A tryptophan in a loop, with charged residues nearby, marks the site on a DUF488 family protein from Pseudomonadota against which a 123-residue nanobody is edited here. All structures are computed predictions, and each outcome is an evaluation of the modelled interface, not a measurement.

Target sequence: MPREPLIGTFRIGDPGRESDGLRIAATRRPPRGVAKERWTKDGWFDVWLPVIAPSTELLAAHRRLLGEDATWRRFARAYRAEMEKLEPRQTIAFLAHLGQRMRISVGCYCEDEAHCHRSLLRRAIEQRIPGA

Starting nanobody: QVQLVESGGGLVQAGGSLRLSCAASGSSSDFIRMGWYRQAPGKERELVAAISDDGRSLYADSVKGRFTISRDNAKNTVYLQMNSLKPEDTAVYYCNFVLGDPDDPGYEAELYWGKGTPVTVSS

Modelled complex:
């Protein structure tokens, strides 16, 4: 039987669902031209958390490889390595504990969830859920 | 550059209907969100409705049940059907398109705004 995941994902800009819970933007930058006071009100997200976003350097390197085979696999490997650094790793561990106490979702702008770091991030958080 | 052109505004009696449209020109990009905002004189601009590229929509409480947002992705056009109009709906209506590209270094969403189309609802 399919189950709703413990940690959700969303695309920033899509209307929120009740099942999203706390909507966390895992992006390097917040949306340009949107005041902080309007993030939740206008249906963007609740919290911006760049520490779990791909680095600027990773995004730049990925862009230089566009049009080459296996670019997603290279990106995914590099992103996982970045998320093992101290600060993002501790943040992911925190989010795993938080997800046991309330519904949370991680989001980015990508159209395709399967080829977006939010899918990798959700999995990383789920793998760190204590006692799961 | 992307230019947004609104149409469909005007003067209408309370209880009437208007349909606004807004088309993007000069771009073949996919917009992740299209929407309508409005601003009455002396008031803050407020969201009226927004729609994602998969058709999910959100509405301000003040317009739920009266307004319907829709989009045509092939034409990069957004529509706002406004029914049961009230004098309180009087404002300049602006369309808003959001371009997202997660592969762009230093990425952030780009927001494009129309110049506005006035809507006046007389009692």
């Amino acid at each position: 039987m399919p189950r709703e995941p413990l940690i959700g994902t969303f695309r920033i800009g899509d209307p929120g669902r009740e099942s999203d819970g706390l909507r966390i933007a895992a992006t390097r930058r917040p949306p340009r031209g949107v005041a902080k006071e309007r993030w939740t009100k206008d249906g963007w997200f609740d919290v911006w958390l760049p520490v779990i976003a791909p680095s600027t350097e990773l995004l730049a390197a990925h862009r230089r490889l566009l049009g080459e085979d296996a670019t997603w696999r290279r990106f995914a490997r590099a992103y996982r390595a970045e998320m093992e650094k101290l600060e993002p790793r501790q943040t992911i561990a925190f989010l795993a504990h938080l997800g046991q106490r309330m519904r949370i979702s991680v989001g980015c702008y990508c159209e395709d969830e399967a080829h977006c770091h939010r899918s990798l991030l959700r999995r990383a958080i789920e793998q760190r859920i204590p006692g799961a | 550059q992307v230019q947004l052109v609104e149409s469909g505004g005007g003067l209408v009696q309370a209880g009437g209907s208007l349909r606004l449209s807004c088309a993007a020109s000069g771009s073949s990009s996919d917009f992740i969100r299209m929407g309508w905002y409005r601003q009455a004189p002396g008031k803050e601009r407020e969201l009226v409705a927004a729609i994602s590229d998969d058709g999910r929509s959100l509405y301000a409480d003040s317009v739920k049940g009266r307004f319907t947002i829709s989009r045509d992705n092939a034409k990069n056009t957004v529509y706002l059907q406004m029914n049961s109009l009230k004098p309180e709906d009087t404002a300049v209506y602006y369309c808003n398109f959001v371009l997202g590209d997660p592969d762009d270094p230093g990425y952030e969403a780009e927001l494009y705004w129309g110049k506005g189309t006035p809507v006046t609802v007389s009692s």

Numbering is sequential along each chain and follows no antibody scheme. At the start, the tryptophan, target W44, meets binder R33 from CDR1 and V98 and L111 from CDR3. CDR2 lies along target R11, D14 and P15, while binder framework residues Y37 and L47 contact target D42. CDR3 also reaches target R29, R63 and Y109. Each round makes one edit to the parent, the best nanobody so far.

Round 1 makes G106M in CDR3, and predicted affinity is essentially unchanged. The glycine has no consistent contact with the target, whereas the methionine rests against target L59. This added hydrophobic contact brings no evident benefit, and the parent is kept.

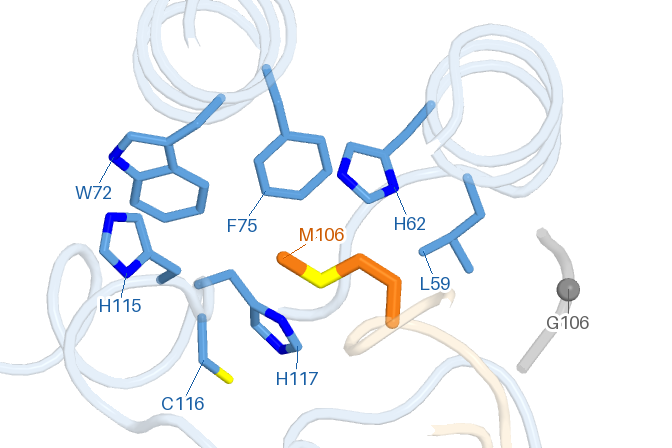
G106M is shown with the old binder laid onto the new pose, the old residue in gray, the new side chain in orange and target residues, including L59, W72 and F75, in blue. In every panel, a dashed line is a polar contact in that particular model; some don't hold up in repeat predictions, and the text doesn't count them.

In round 2, S52F in CDR2 makes the modelled interaction much weaker. The serine sits against target D14, but with phenylalanine the complex has no reliable pose. A large aromatic ring probably cannot be accommodated so close to the target loop, and the serine stays.

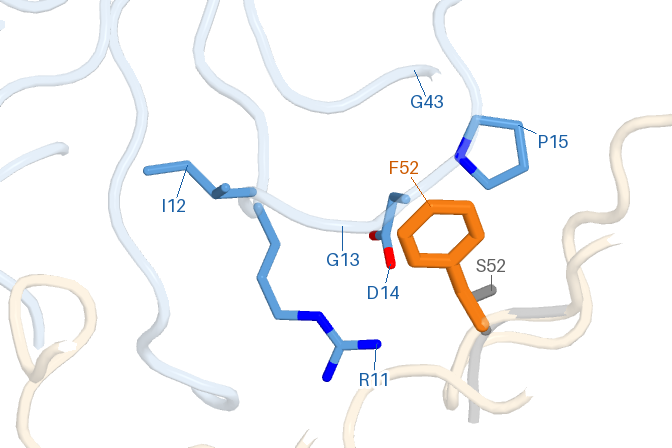
S52F is laid onto the parent's pose beside target G13, D14 and P15.

L111I, the CDR3 edit of round 3, leaves predicted affinity about level. Both side chains touch target W44, but isoleucine exchanges target V34 for P31. Elsewhere, binder P105 meets target W72, and binder E108 contacts target R28 and hydrogen-bonds to its backbone. The rearranged contacts offer no net advantage, and the edit is not kept.

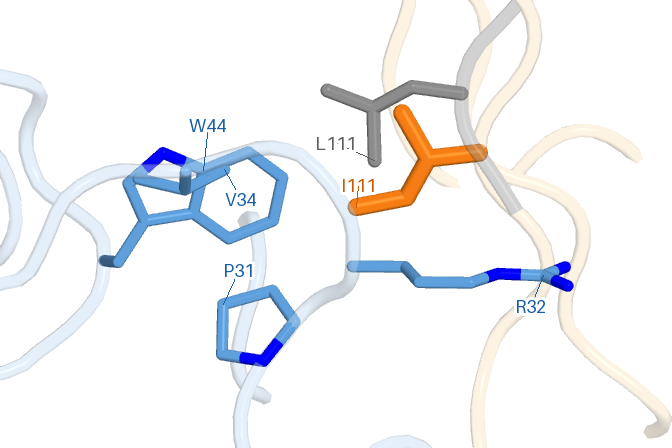
L111I is shown with target P31, R32, V34 and W44.

Round 4 introduces D104S in CDR3, and predicted affinity rises. The aspartate lies against target R63 and forms a salt bridge with it, while the serine only grazes that arginine. The contacts do not explain the gain, although an exposed salt bridge can return less than it costs to desolvate and immobilize its partners. D104S is carried forward in the new parent.

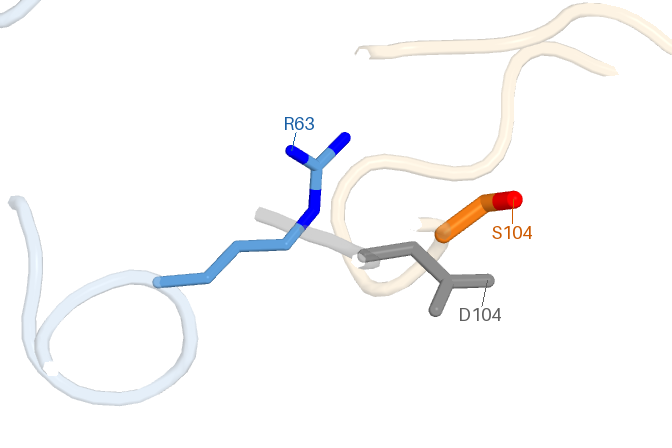
D104S is shown beside target R63.

With R56K in CDR2, round 5 yields a weaker modelled interaction. The arginine lies over target D14 and P15, forming a salt bridge to the former and a hydrogen bond to the backbone of the latter, despite the nearby positive charge of target R17. The lysine variant cannot be placed with confidence and is dropped. Because lysine keeps the charge, the result suggests that arginine's reach and hydrogen-bonding geometry also matter.

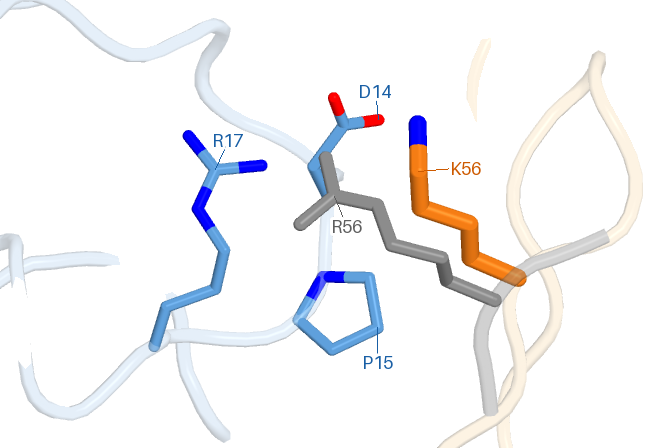
R56K is shown with target D14, P15 and R17.

Round 6 tests R33L in CDR1, and predicted affinity falls sharply. In the parent, the arginine presses against target G13 and W44 and hydrogen-bonds to the backbone of target D42. No dependable pose emerges for the variant. Leucine is shorter and has no side-chain donor, so it presumably cannot link these parts of the site. The arginine is retained.

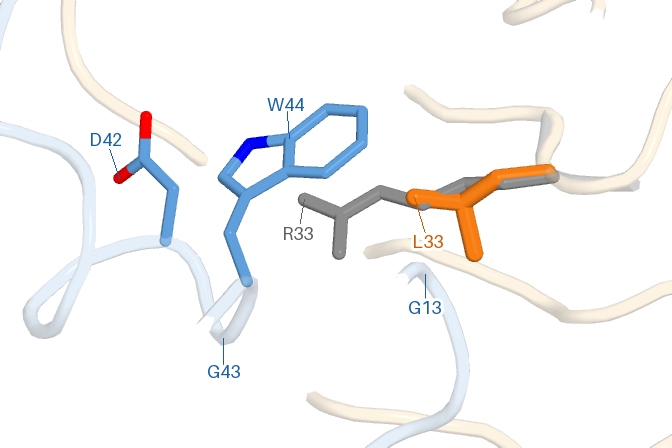
R33L is laid onto the parent's pose among target G13, D42, G43 and W44.

The CDR2 edit S52P in round 7 greatly weakens the modelled interaction. Where serine contacts target D14, proline leaves the binding geometry unresolved. Proline is fairly small, so bulk may not be the only constraint here: it also removes the hydroxyl and the backbone NH and restricts the chain's conformation. The parent stands.

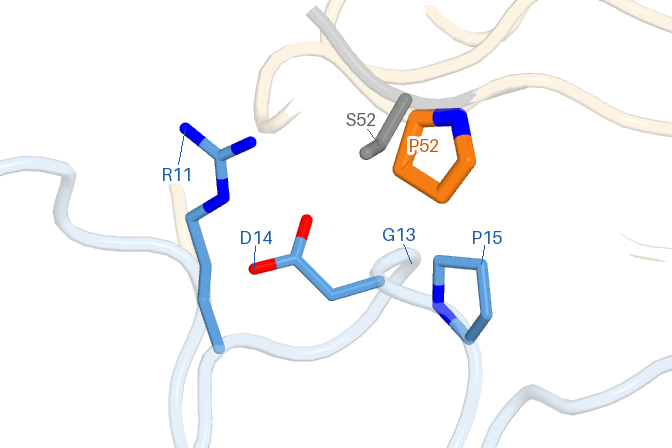
S52P is overlaid on the parent's pose with target R11, G13, D14 and P15.

In round 8, R56G in CDR2 lowers predicted affinity. Glycine gives up the salt bridge to target D14 and the hydrogen bond to the backbone of target P15, which it now merely brushes. Binder L58 also loses its contact with that proline. The arginine therefore appears to help seat its neighbor as well as itself, and it remains in place.

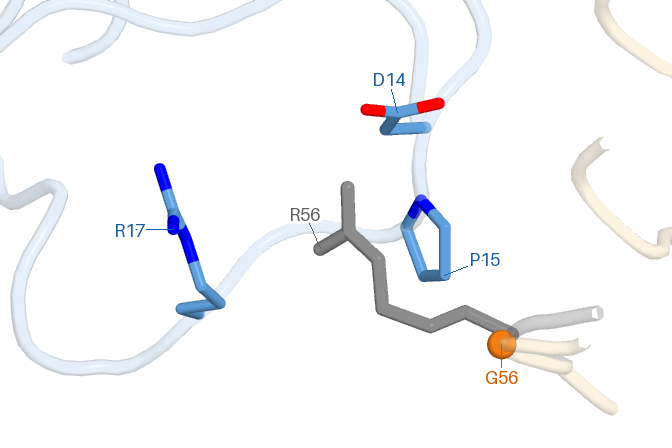
R56G is shown next to target D14, P15 and R17.

Round 9 makes S52D in CDR2, and the modelled interaction gets far weaker. The serine's contact with target D14 gives way to a complex with no trustworthy pose, and the edit is discarded. Repulsion between carboxylates is plausible. Taken with the phenylalanine and proline results, this points to a position suited to a small, neutral, polar side chain.

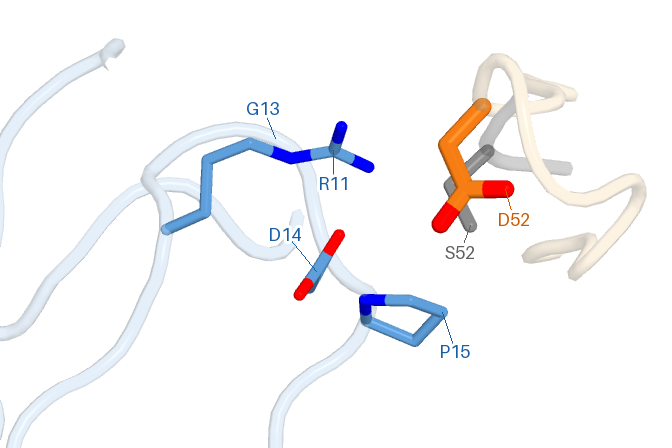
S52D is shown with target R11, G13, D14 and P15.

L58V in CDR2 follows in round 10, with a steep fall in predicted affinity. Leucine lies against the ring of target P15, whereas the valine variant has no well-defined placement. Valine is also hydrophobic, but it is shorter and branches nearer the backbone, so it may fail to reach the proline. Leucine is kept.

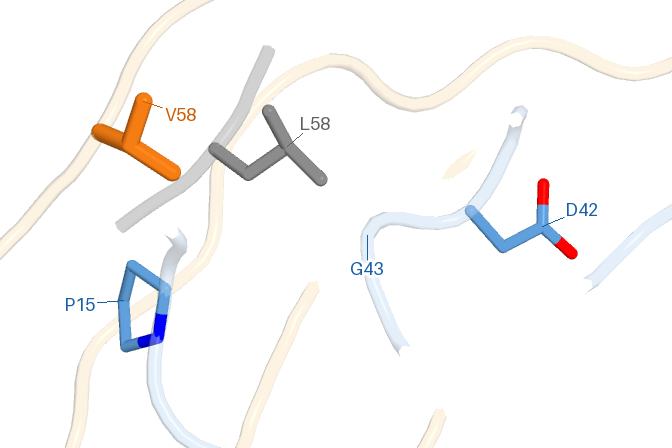
L58V is shown near target P15, D42 and G43.

Round 11 brings Y107W in CDR3, and the modelled interaction is about as strong as before. Tyrosine touches target L59, Y109 and H117, and of these tryptophan keeps only L59. Binder Y37 also stops packing against target D42. The lost contacts are not reflected in the outcome, but with nothing gained the parent is unchanged.

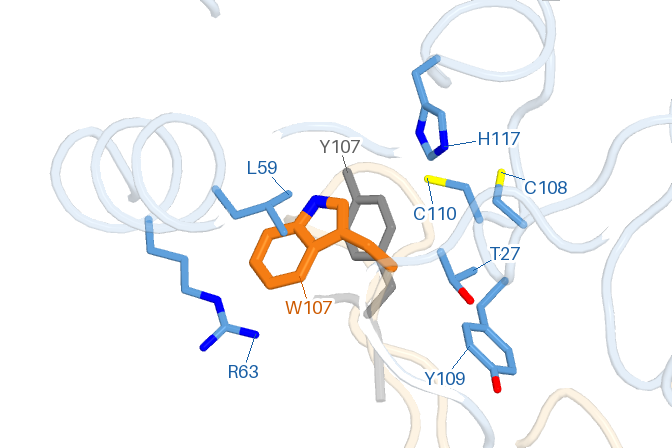
Y107W is shown among target residues including L59, Y109, C110 and H117.

In round 12, D54S in CDR2 raises predicted affinity substantially. The aspartate holds a negative charge close to target D14, while the serine hydrogen-bonds to that residue. Binder S52 gains its own hydrogen bond to target D14, binder D30 forms a salt bridge with target R11, and binder R56 meets target G16. Contacts are lost between binder Y37 and target D42, and binder E108 no longer packs against target R29. Replacing a repulsive carboxylate with a hydrogen-bond donor probably lets CDR2 settle around the target aspartate. This design, carrying D54S and D104S, becomes the parent.

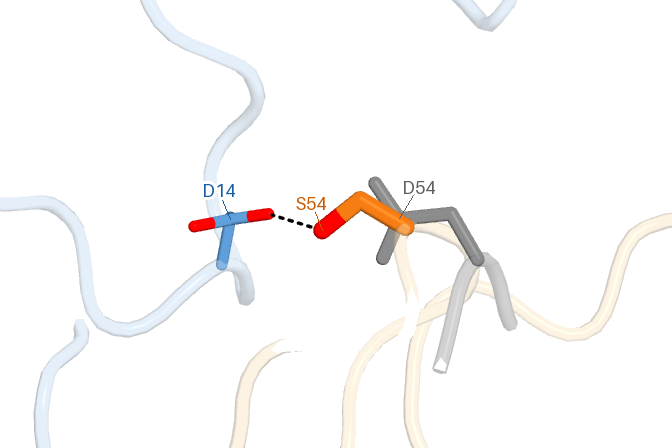
D54S is shown beside target D14.

Round 13 tries I32V in CDR1, and the modelled interaction weakens. Isoleucine spans target R11 and Y109, but valine reaches only R11. The backbone hydrogen bond between binder G106 and target Y109 also disappears. The extra carbon of isoleucine may help hold that tyrosine against the binder, and the edit is not adopted.

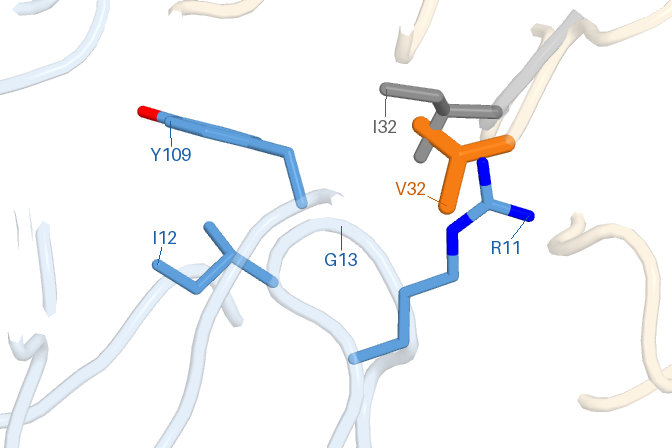
I32V is shown with target R11, I12, G13 and Y109.

After A109I in CDR3, in round 14, predicted affinity hardly moves. Alanine contacts target Y109, and isoleucine adds target P31 and W44, along with a backbone hydrogen bond to target R32. Meanwhile, binder I32 loses target Y109, and binder L111 shifts from target W44 to G33. The larger side chain seems to gain contacts at the expense of other binder residues, and alanine stays.

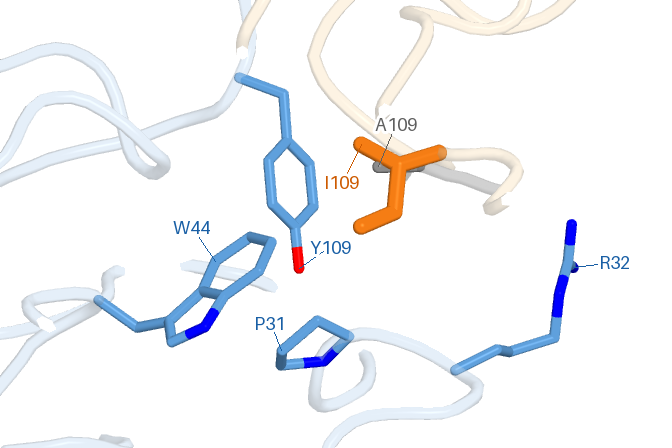
A109I is shown with target P31, R32, W44 and Y109.

Round 15 makes G100L in CDR3, and predicted affinity falls. Glycine has no persistent target contact, while leucine reaches target Y109. Binder Y37, P105 and E108 pick up contacts with target D42, T56 and R29, respectively, and binder D30 is no longer near the like charge of target E111. However, target R11 loses both its salt bridge with binder D30 and its packing with binder I32. These losses may outweigh the gains, and the glycine is kept.

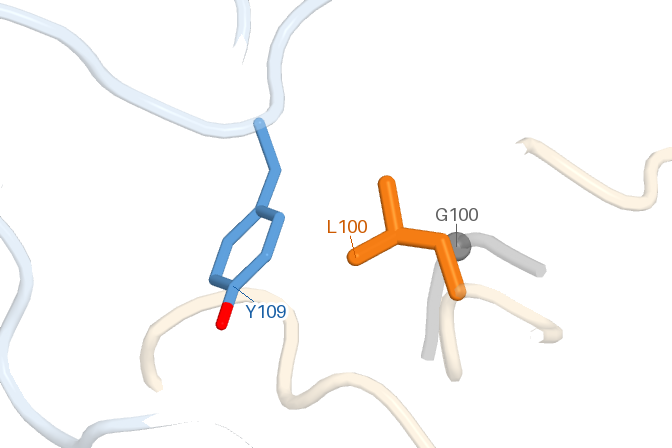
G100L is shown beside target Y109.

With R56L in CDR2, the modelled interaction becomes much weaker in round 16. In this parent, arginine forms a salt bridge with target D14 and lies along target G16 and R17. Leucine touches target D14 and P15 but offers no charge. Binder L58, G106 and Y107 lose contacts with target D42, Y109 and F75, respectively, although binder Y37 regains its hydrogen bond to target D42. Together with the lysine and glycine results, this suggests that the position needs arginine's combination of charge, length and hydrogen bonding. The edit is set aside.

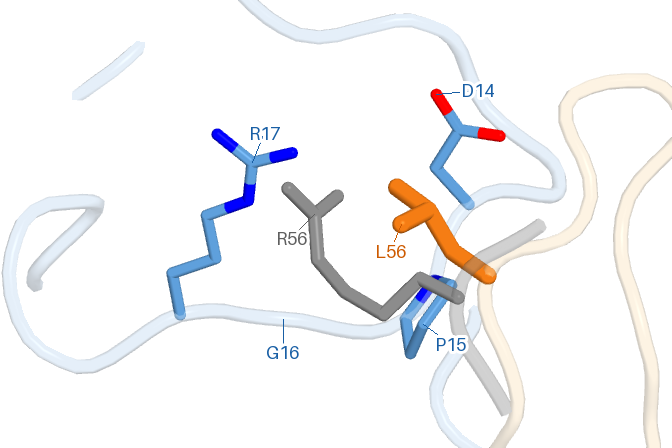
R56L is shown along target D14, P15, G16 and R17.

Round 17 tests D53E in CDR2, and predicted affinity drops markedly. Both acids form a salt bridge with target R11, but glutamate sits near the negative charge of target E111 instead of D14. The bonds from binder D30 to target R11 and from binder S54 to target D14 are lost, as is the contact of binder R56 with target G16. New contacts from binder Y37, D103 and E108 to target D42, R63 and R29, respectively, do not compensate. The longer side chain probably disturbs the surrounding polar network, and aspartate is retained.

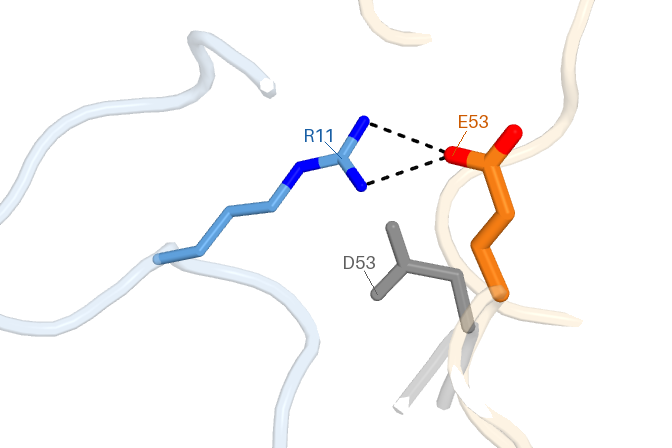
D53E is shown beside target R11.

In round 18, E108S in CDR3 leaves the modelled interaction at much the same strength. Glutamate forms a salt bridge with target R29, whereas serine makes only glancing contact with target Y109. Binder Y107 also loses target F75. The salt bridge appears to contribute little overall, and the parent is kept.

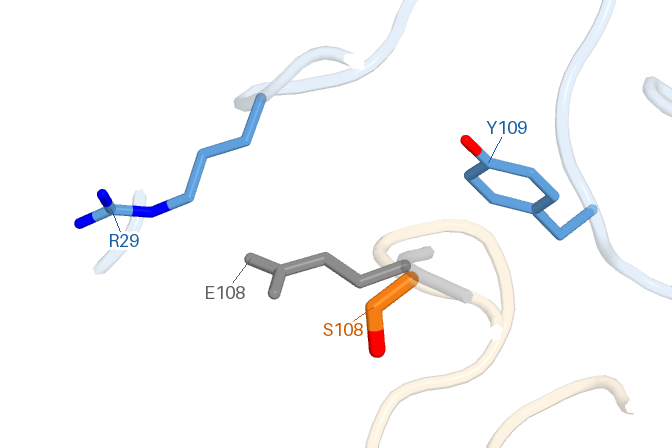
E108S is shown with target R29 and Y109.

The best design is the one from round 12, which carries D54S and D104S. Its predicted affinity is far higher than that of the starting nanobody, and its interface is modelled with confidence.

Final nanobody: QVQLVESGGGLVQAGGSLRLSCAASGSSSDFIRMGWYRQAPGKERELVAAISDSGRSLYADSVKGRFTISRDNAKNTVYLQMNSLKPEDTAVYYCNFVLGDPDSPGYEAELYWGKGTPVTVSS

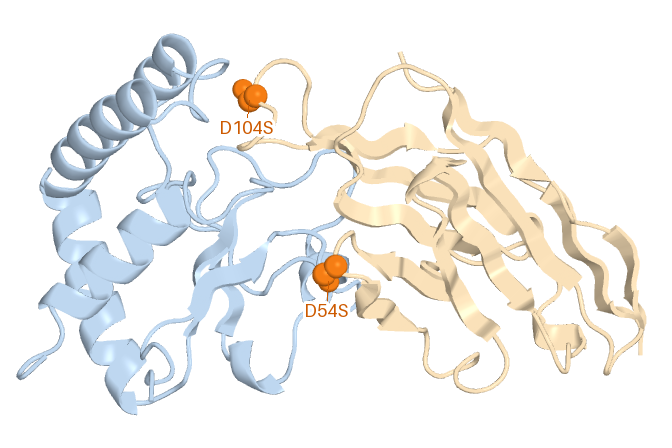
The whole final complex is shown with the target in pale blue, the binder in pale orange and the side chains introduced by D54S and D104S as orange spheres.

The predictions favor a binder that closely complements the target segment from R11 to R17. Target D14 is best met by small, neutral hydrogen-bond donors at binder positions 52 and 54 and by arginine at 56. Target R11 pairs with binder D30 and D53, and at 53 the short aspartate is strongly preferred to glutamate. Binder R33 links target G13, D42 and W44. Hydrophobic side chains of sufficient reach complete this core, with binder I32 against target R11 and Y109 and binder L58 against target P15 and D42.

CDR3 covers target W44, Y109 and the patch around L59, and it is more tolerant in the models. The edits tried at binder positions 106, 107, 108, 109 and 111 make little difference, while serine is favored over aspartate at 104 and glycine over leucine at 100. The predictions argue against acids at binder positions 52 and 54, a bulky ring or proline at 52, shorter side chains at 32 and 58, and loss of the arginines at 33 and 56. They give no clear reward for extra hydrophobic bulk in CDR3, and instead favor keeping the polar network around target R11 and D14 intact.